Sequence changes in a nanobody designed against a DUF493 domain-containing protein

Target, a DUF493 domain-containing protein from Cytophagales (possibly a single domain of it): MKEKFNEAAFKERLEAQTSFPTLYPFKFIVPKKSLAELKALFPNRQLVFKDSSKGNYTSVSFQLMVPNSERILEVYRKAATVEGLIAL

Starting nanobody (VHH, 121 residues): QVQLVESGGGLVQAGGSLRLSCAASGFTYPPSLMRWYRQAPGKEREWVAAIITSSGSTYYADSVKGRFTISRDNAKNTVYLQMNSLKPEDTAVYYCNVQVFPTPTTSVDYWGQGTQVTVSA

Here is the predicted structure of the unmutated complex.
């Protein structure tokens, strides 16, 4: 991660602003070389892809029905293992 | 402007049935998720059921599974909660909720004003 991520503060904000269970929109930006790695982490998802104009990066989006804030954090932690990934 | 109006609440004997309706209007963005919650006196609001509008997939809290059915009518923009085999512990104000996505990363919730359901022993 490029910046220090405070999971506790993020979780607190999510829980204050969100009524669970919720449909949560994930969006990640990855280098094209890392796309296969990201797909392998989410094999049963309906991923939506959009290439950048230069073709070096791809945005990856999907919505997931989640029961609580901890599931959201789990997805972010899993995605963070992918080289060059930026979470939006 | 967005409006959610619940109806169909009332007093019913244990074992009875009620059907709640939530009429939704005034949305700029199409609803993505429609939910029912309930709140009994002195308790926190709890989730009851949800339906994803695009797929029709339904979800239920364990306490109501097998007894309650959520459904919707896209033509009328209305969501329903069919409640069967009602128990006194189902007594609560029932709230309709609609989630929309104005941007790909931002969700907004809308709440109805609630309808009272009272189940007598």
């Amino acid at each position: 991660m490029k910046e220090k991520f405070n999971e506790a503060a993020f979780k607190e904000r999510l829980e204050a602003q969100t009524s669970f269970p919720t449909l949560y929109p994930f969006k990640f930006i990855v280098p094209k070389k890392s796309l296969a790695e990201l797909k392998a982490l989410f094999p049963n998802r309906q991923l939506v892809f959009k290439d950048s104009s230069k073709g070096n990066y791809t945005s990856v989006s999907f919505q997931l029905m989640v029961p609580n804030s901890e599931r959201i954090l789990e997805v972010y932690r899993k995605a963070a293992t992918v080289e060059g990934l930026i979470a939006l | 402007q967005v409006q959610l109006v619940e109806s169909g609440g009332g007093l019913v004997q244990a074992g009875g049935s009620l059907r709640l309706s939530c009429a939704a209007s005034g949305f700029t963005y199409p609803p993505s998720l429609m939910r029912w919650y309930r709140q009994a006196p002195g308790k926190e609001r709890e989730w009851v059921a949800a339906i994803i509008t695009s797929s029709g997939s339904t979800y239920y809290a364990d306490s109501v599974k097998g007894r309650f059915t959520i459904s919707r009518d896209n033509a009328k923009n209305t969501v329903y909660l069919q409640m069967n085999s009602l128990k006194p512990e189902d007594t609560a104000v029932y709230y309709c909720n609609v989630q929309v996505f104005p941007t790909p990363t931002t969700s907004v919730d809308y709440w109805g004003q609630g309808t009272q359901v009272t189940v007598s022993a």

Residues are numbered sequentially along each chain, not by an antibody scheme, and belong to the nanobody unless labelled "target". The site comprised a target loop (S19, F20, P21) and target strand residues (T22, L23, P25, K27, M65). At the loop, R35 of CDR1 and framework Y37 hydrogen-bonded to the backbone, while framework W47 and W111 lay against target P21 and S19, respectively. The strands were met by L33 of CDR1, Y59 of CDR2, and Q99, F101 and T105 of CDR3. All structures and effects on binding came from a predictive model, not from experiment. Each design was built from and compared with the best so far, called the working design.

Design 1. I52L and T105D were applied to the starting sequence, where I52 only grazed target L23 and T105 rested on target K27. Computed binding went up, and both changes entered the working design. L52 now packed against target L23, and D105 formed a salt bridge with target K27. Either the closer nonpolar fit or the charge pairing could have supplied the gain.

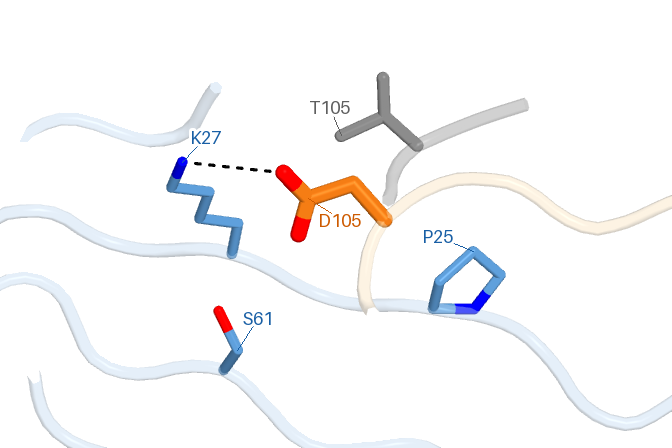
T105D is shown beside target P25, K27 and S61, with the old side chain gray, the new one orange and target residues blue. The close-ups each come from a single predicted structure, whose polar contacts are dashed; the text counts only contacts that most of the models share.

Design 2. R35Y, L52I and F101I were combined. R35 had hydrogen-bonded to the backbone of target S19 and P21, L52 had touched target L23, and F101 had covered target L23, P25 and Q63. The result was a far poorer predicted binder and was discarded. It could not be placed reliably on the target, so its contacts were unknown. Loss of the arginine's hydrogen bonds was one plausible cause.

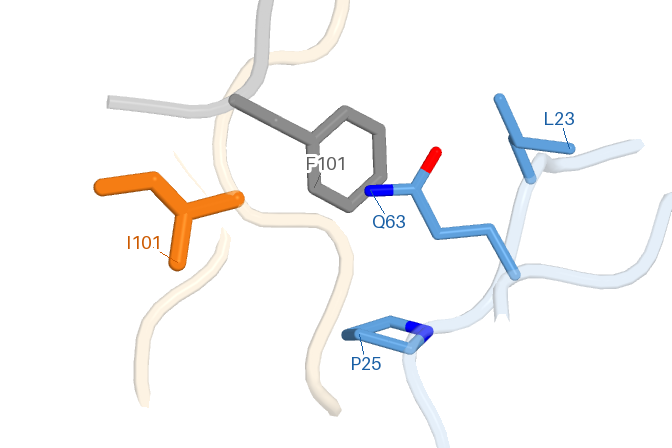
F101I is overlaid on the earlier design's pose, near target L23, P25 and Q63.

Design 3. Y59M and F101I replaced aromatic rings that lay on target M65 and on target L23, P25 and Q63, respectively. Predicted affinity was much lower, and neither change was kept. M59 and I101 retained the same partners, although D105 lost its salt bridge to target K27. Flat rings may have fitted these surfaces better than flexible or branched chains did.

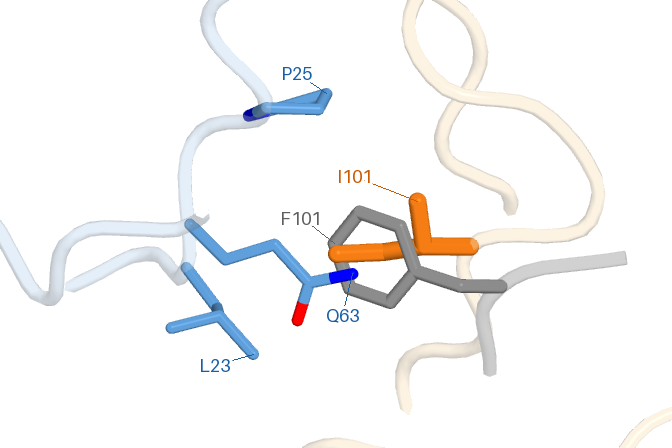
F101I is shown with target L23, P25 and Q63.

Design 4. L33F was paired with F101L. L33 had sat against target T22 and M65, and F101 against target L23, P25 and Q63. The pair was inferior by the score, so the working design stood. F33 additionally reached target L23, while L101 kept the phenylalanine's partners. The contacts alone did not explain the decline.

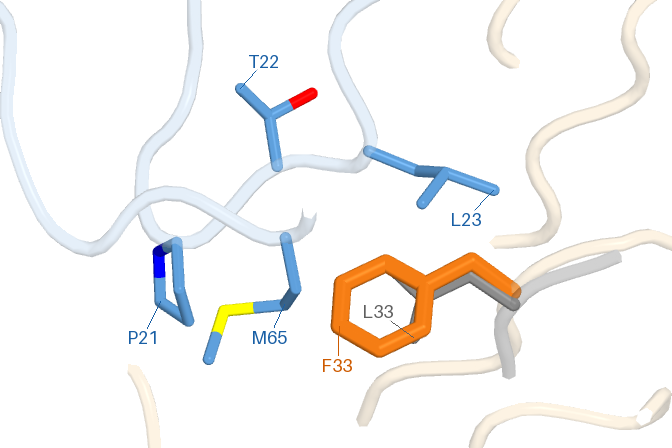
L33F is shown among target P21, T22, L23 and M65.

Design 5. Y59F removed the hydroxyl from the ring on target M65, and Q99R replaced a glutamine that hydrogen-bonded to target T22 and the backbone of target L23. These changes were predicted to weaken binding greatly and were dropped. No dependable model of the complex emerged. A glutamine amide both donates and accepts hydrogen bonds, whereas the longer arginine side chain only donates, which may have suited this strand poorly. A contribution from Y59F could not be excluded.

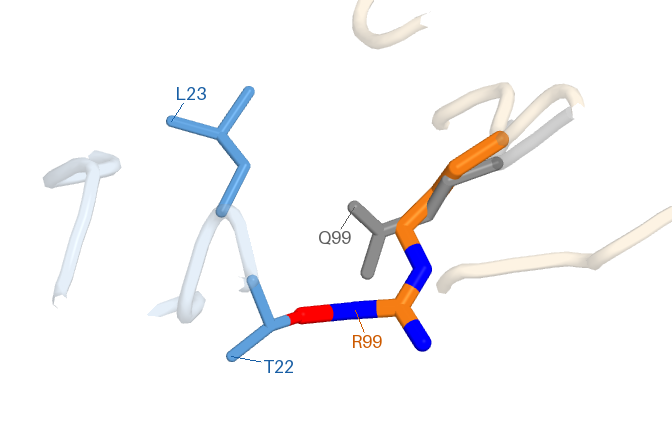
Q99R is shown next to target T22 and L23.

Design 6. D109E alone lengthened a CDR3 side chain that had no consistent contact with the target. This was a better predicted binder and became the working design. E109 hydrogen-bonded to both the backbone and the side chain of target S19. Because the charge was unchanged, the extra methylene probably helped by positioning the carboxylate against that serine.

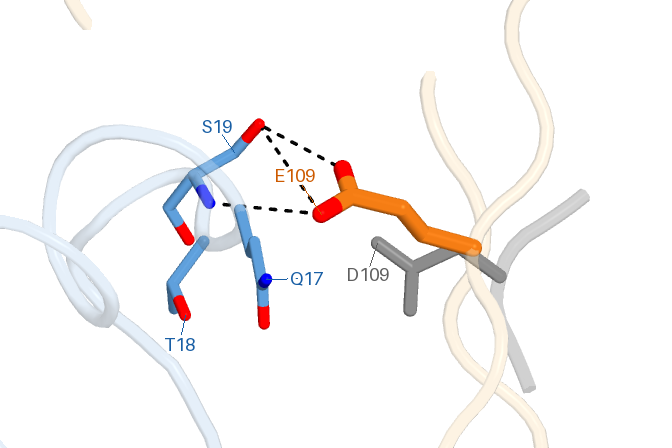
D109E is shown with target Q17, T18 and S19.

Design 7. Q99H and F101Q altered the glutamine bonded to target T22 and L23 and the ring lying over target L23, P25 and Q63. Computed binding went down sharply, and the changes were set aside. H99 scarcely reached target T22 and L23. Q101 hydrogen-bonded to target Q63 and the target L23 backbone, E109 gained packing against target S19, and the D105 salt bridge disappeared. The new polar contacts apparently could not replace the bonds of Q99 and the nonpolar surface of F101.

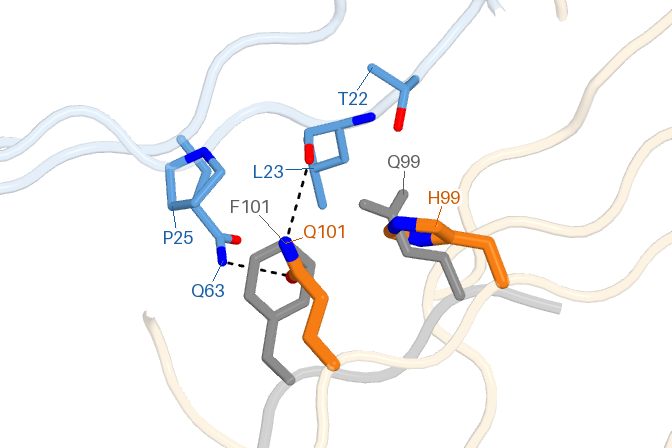
F101Q and Q99H are shown with target T22, L23, P25 and Q63.

Design 8. R35Y, Q99I and T106N were made together. R35 had bonded to the target loop backbone and Q99 to target T22 and L23, while T106 merely brushed target P25. The variant was far inferior by the score and was not retained. Its position on the target was uncertain. Isoleucine has no polar side-chain group and tyrosine cannot reproduce arginine's spread of donors, so lost hydrogen bonding was a likely factor.

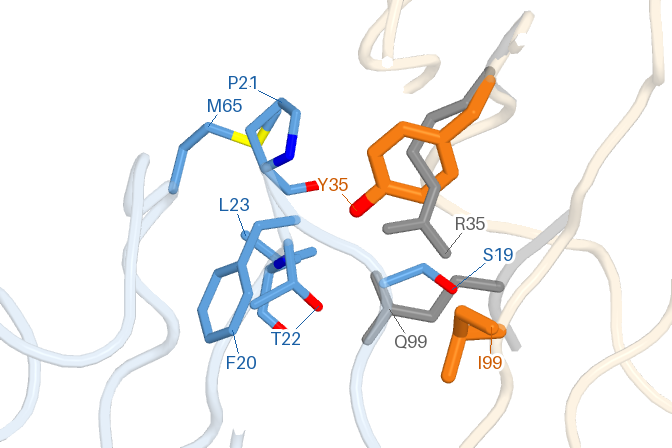
R35Y and Q99I are superimposed on the earlier design's pose, with target S19 to L23 and M65.

Design 9. L33V shortened the side chain touching target T22 and M65, and R35D reversed the charge facing the backbone of target S19 and P21. Predicted affinity was far lower, leaving the working design unchanged. The model found no convincing binding arrangement. Backbone carbonyls readily accept hydrogen bonds from arginine but offer nothing to a carboxylate, which may have mattered here, as may the shorter reach of valine.

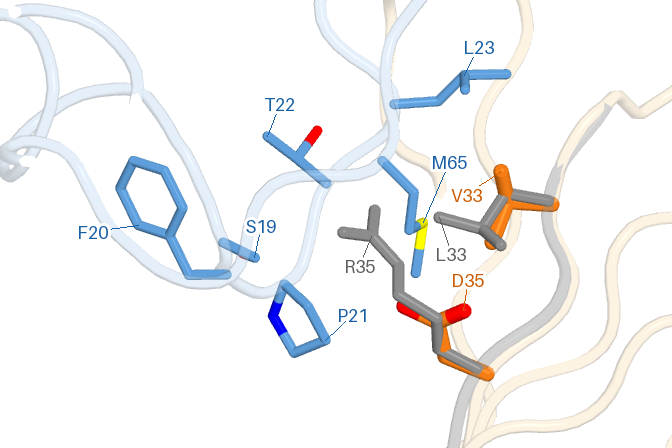
L33V and R35D are overlaid on the earlier design's pose, with target S19 to L23 and M65.

Design 10. P31I, D105L and S107P were combined. Neither P31 nor S107 had touched the target consistently, and D105 had formed the salt bridge with target K27. Predicted affinity was higher, and all three changes were carried forward. L105 lay against target P25 and K27, and P107 also met target P25. I31 made no lasting contact, and Q99 kept its hydrogen bonds but ceased packing against target L23. Nonpolar coverage of target P25 plausibly outweighed the lost salt bridge, although no single change could be credited.

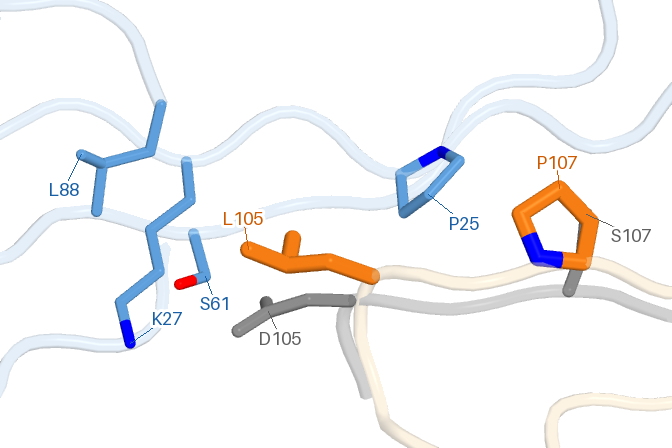
D105L and S107P are shown with target P25, K27, S61 and L88.

Design 11. R35E, Y59M and L105Y replaced the arginine at the target loop, the ring on target M65 and the leucine on target P25 and K27. This made a much poorer predicted binder, which was discarded. No trustworthy placement was obtained. As in design 9, an acid facing the loop backbone was a possible cause, but Y59M had also appeared in the unfavorable design 3.

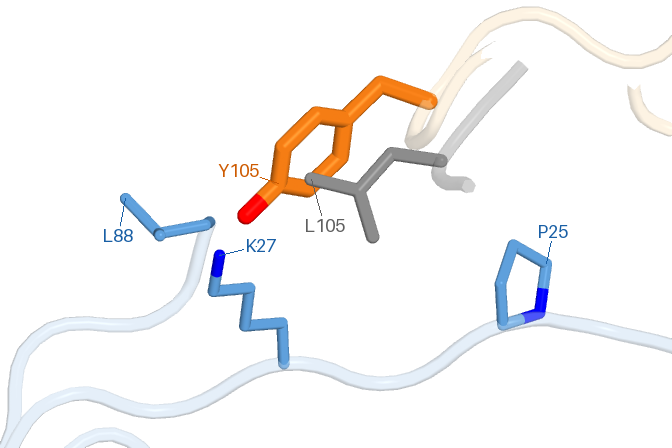
L105Y is superimposed on the earlier design's pose, near target P25, K27 and L88.

Design 12. L33F was tested alone at the position contacting target T22 and M65. Computed binding went down steeply, so leucine stayed. F33 again added contact with target L23, while L105 lost contact with target P25. The larger ring may have crowded this site and shifted the rest of the interface, suggesting that it also contributed to the decline in design 4.

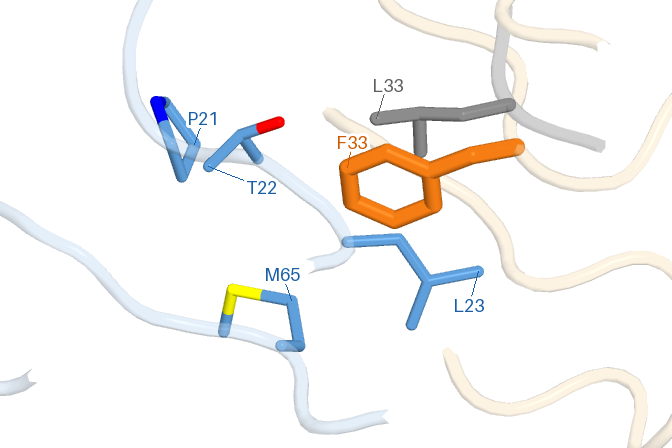
L33F is shown with target P21, T22, L23 and M65.

Design 13. R35V, Q99L and P104V introduced aliphatic side chains. R35 had bonded to target S19 and P21, Q99 had bonded to target T22 and L23, and P104 had made only glancing contact with target P25. The combination was predicted to weaken binding severely and was rejected. The complex could not be modelled with confidence. Neither V35 nor L99 could offer side-chain hydrogen bonds, which probably left polar target groups without partners.

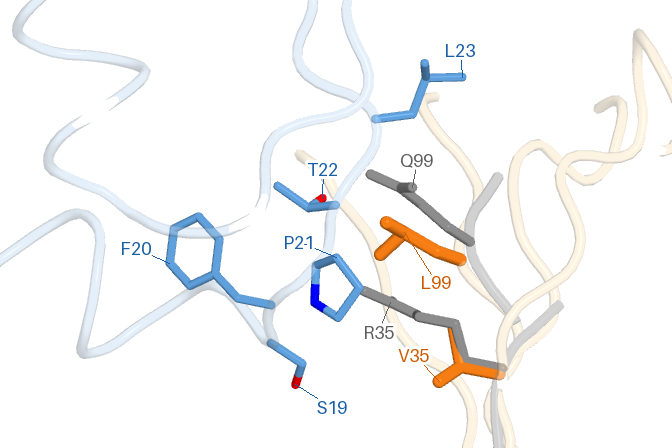
R35V and Q99L are overlaid on the earlier design's pose, with target S19 to L23.

Design 14. L105P and E109D changed the leucine on target P25 and K27 and the glutamate bonded to target S19. Predicted affinity was lower, and the working design was retained. P105 touched target Y24 and P25, and P107 moved from target P25 to target L14. D109 bonded to the backbone of target S19 but not its side chain, and R35, Q99 and D109 all gained hydrogen bonds to target T18. The interface seemed to have rearranged without benefit, consistent with the preference for glutamate in design 6, though the proline may have contributed.

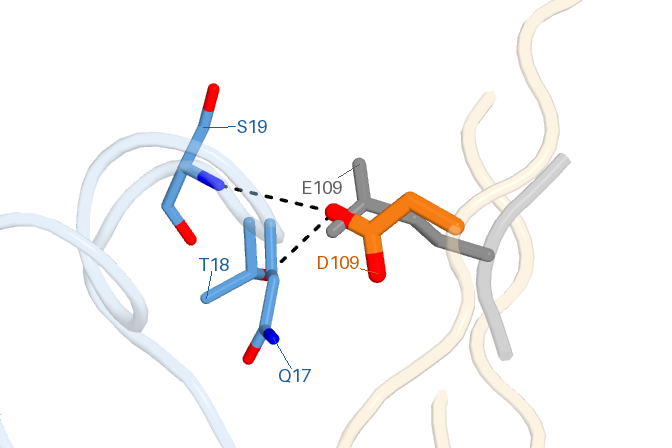
E109D is shown beside target Q17, T18 and S19.

Design 15. L33W alone placed an indole where leucine had met target T22 and M65. The design was markedly inferior by the score and was dropped. No reliable bound orientation was found. Together with design 12, this suggested too little room for an aromatic side chain at position 33.

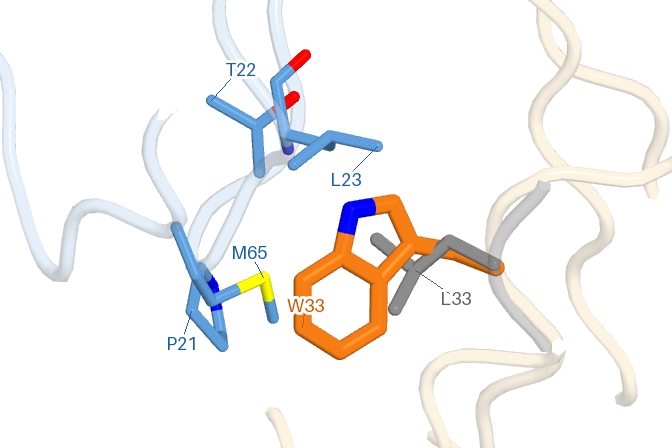
L33W is superimposed on the earlier design's pose, among target P21, T22, L23 and M65.

Design 16. Y59N, F101Y and P107Y were applied together. Y59 had rested on target M65, F101 on target L23 and P25, and P107 on target P25. Computed binding went down by a wide margin, and none was adopted. N59 hardly touched target M65. Y101 added a hydrogen bond to the target L23 backbone and contact with target Q63, Y107 bonded to target T18, and E109 gained packing against target S19. However, Y37 lost its packing against target S19, as did L105 against target P25. Uncovering target M65 or accommodating the larger side chains may have cost more than the new contacts returned.

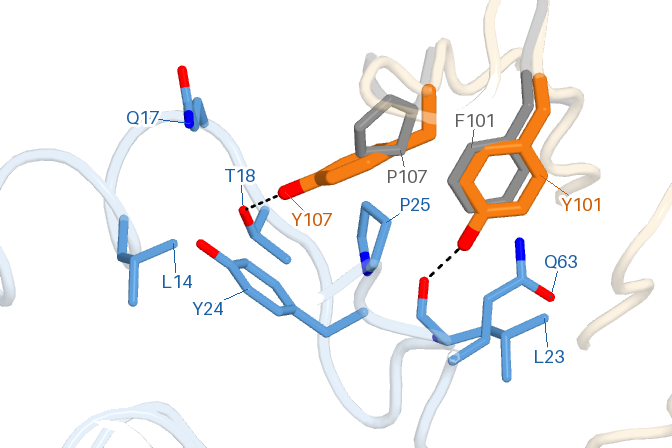
F101Y and P107Y are shown with target L14, Q17, T18, L23, Y24, P25 and Q63.

Design 10 was the best overall, carrying P31I, I52L, T105L, S107P and D109E relative to the start. It was a far better predicted binder than the starting nanobody, and its interface was modelled with moderate confidence.

Final nanobody: QVQLVESGGGLVQAGGSLRLSCAASGFTYPISLMRWYRQAPGKEREWVAAILTSSGSTYYADSVKGRFTISRDNAKNTVYLQMNSLKPEDTAVYYCNVQVFPTPLTPVEYWGQGTQVTVSA

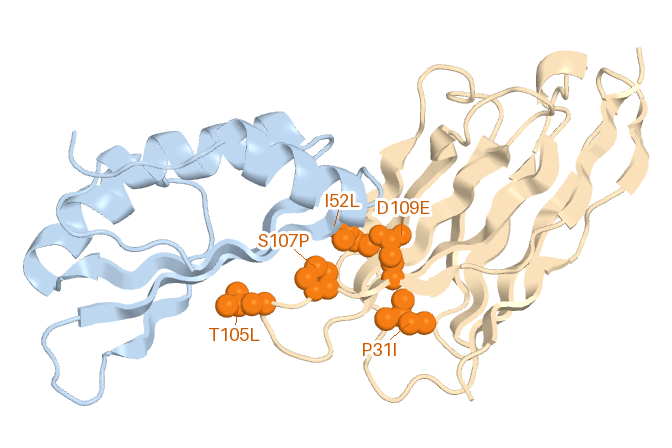
The whole final complex is shown with the target pale blue, the nanobody pale orange and side chains that differ from the start as orange spheres.

The predictions favored a binder that hydrogen-bonded along target S19 to L23, largely to its backbone. R35 and Y37 served the loop, Q99 served target T22 and L23, and glutamate was preferred to aspartate at position 109, beside target S19. Around this polar core they favored nonpolar packing: L33 on target T22 and M65, W47 on target P21, L52 on target L23 and M65, Y59 on target M65, and F101, L105 and P107 around target P25. A salt bridge to target K27 was dispensable.

The predictions most directly disfavored aromatic residues at position 33. Every design that replaced R35, Y59, Q99 or F101 also fared worse, although these changes were never tested singly. Overall, they favored keeping the arginine, the glutamine and both aromatic rings, refining the contacts around them, and not trading them for extra hydrogen bonds elsewhere.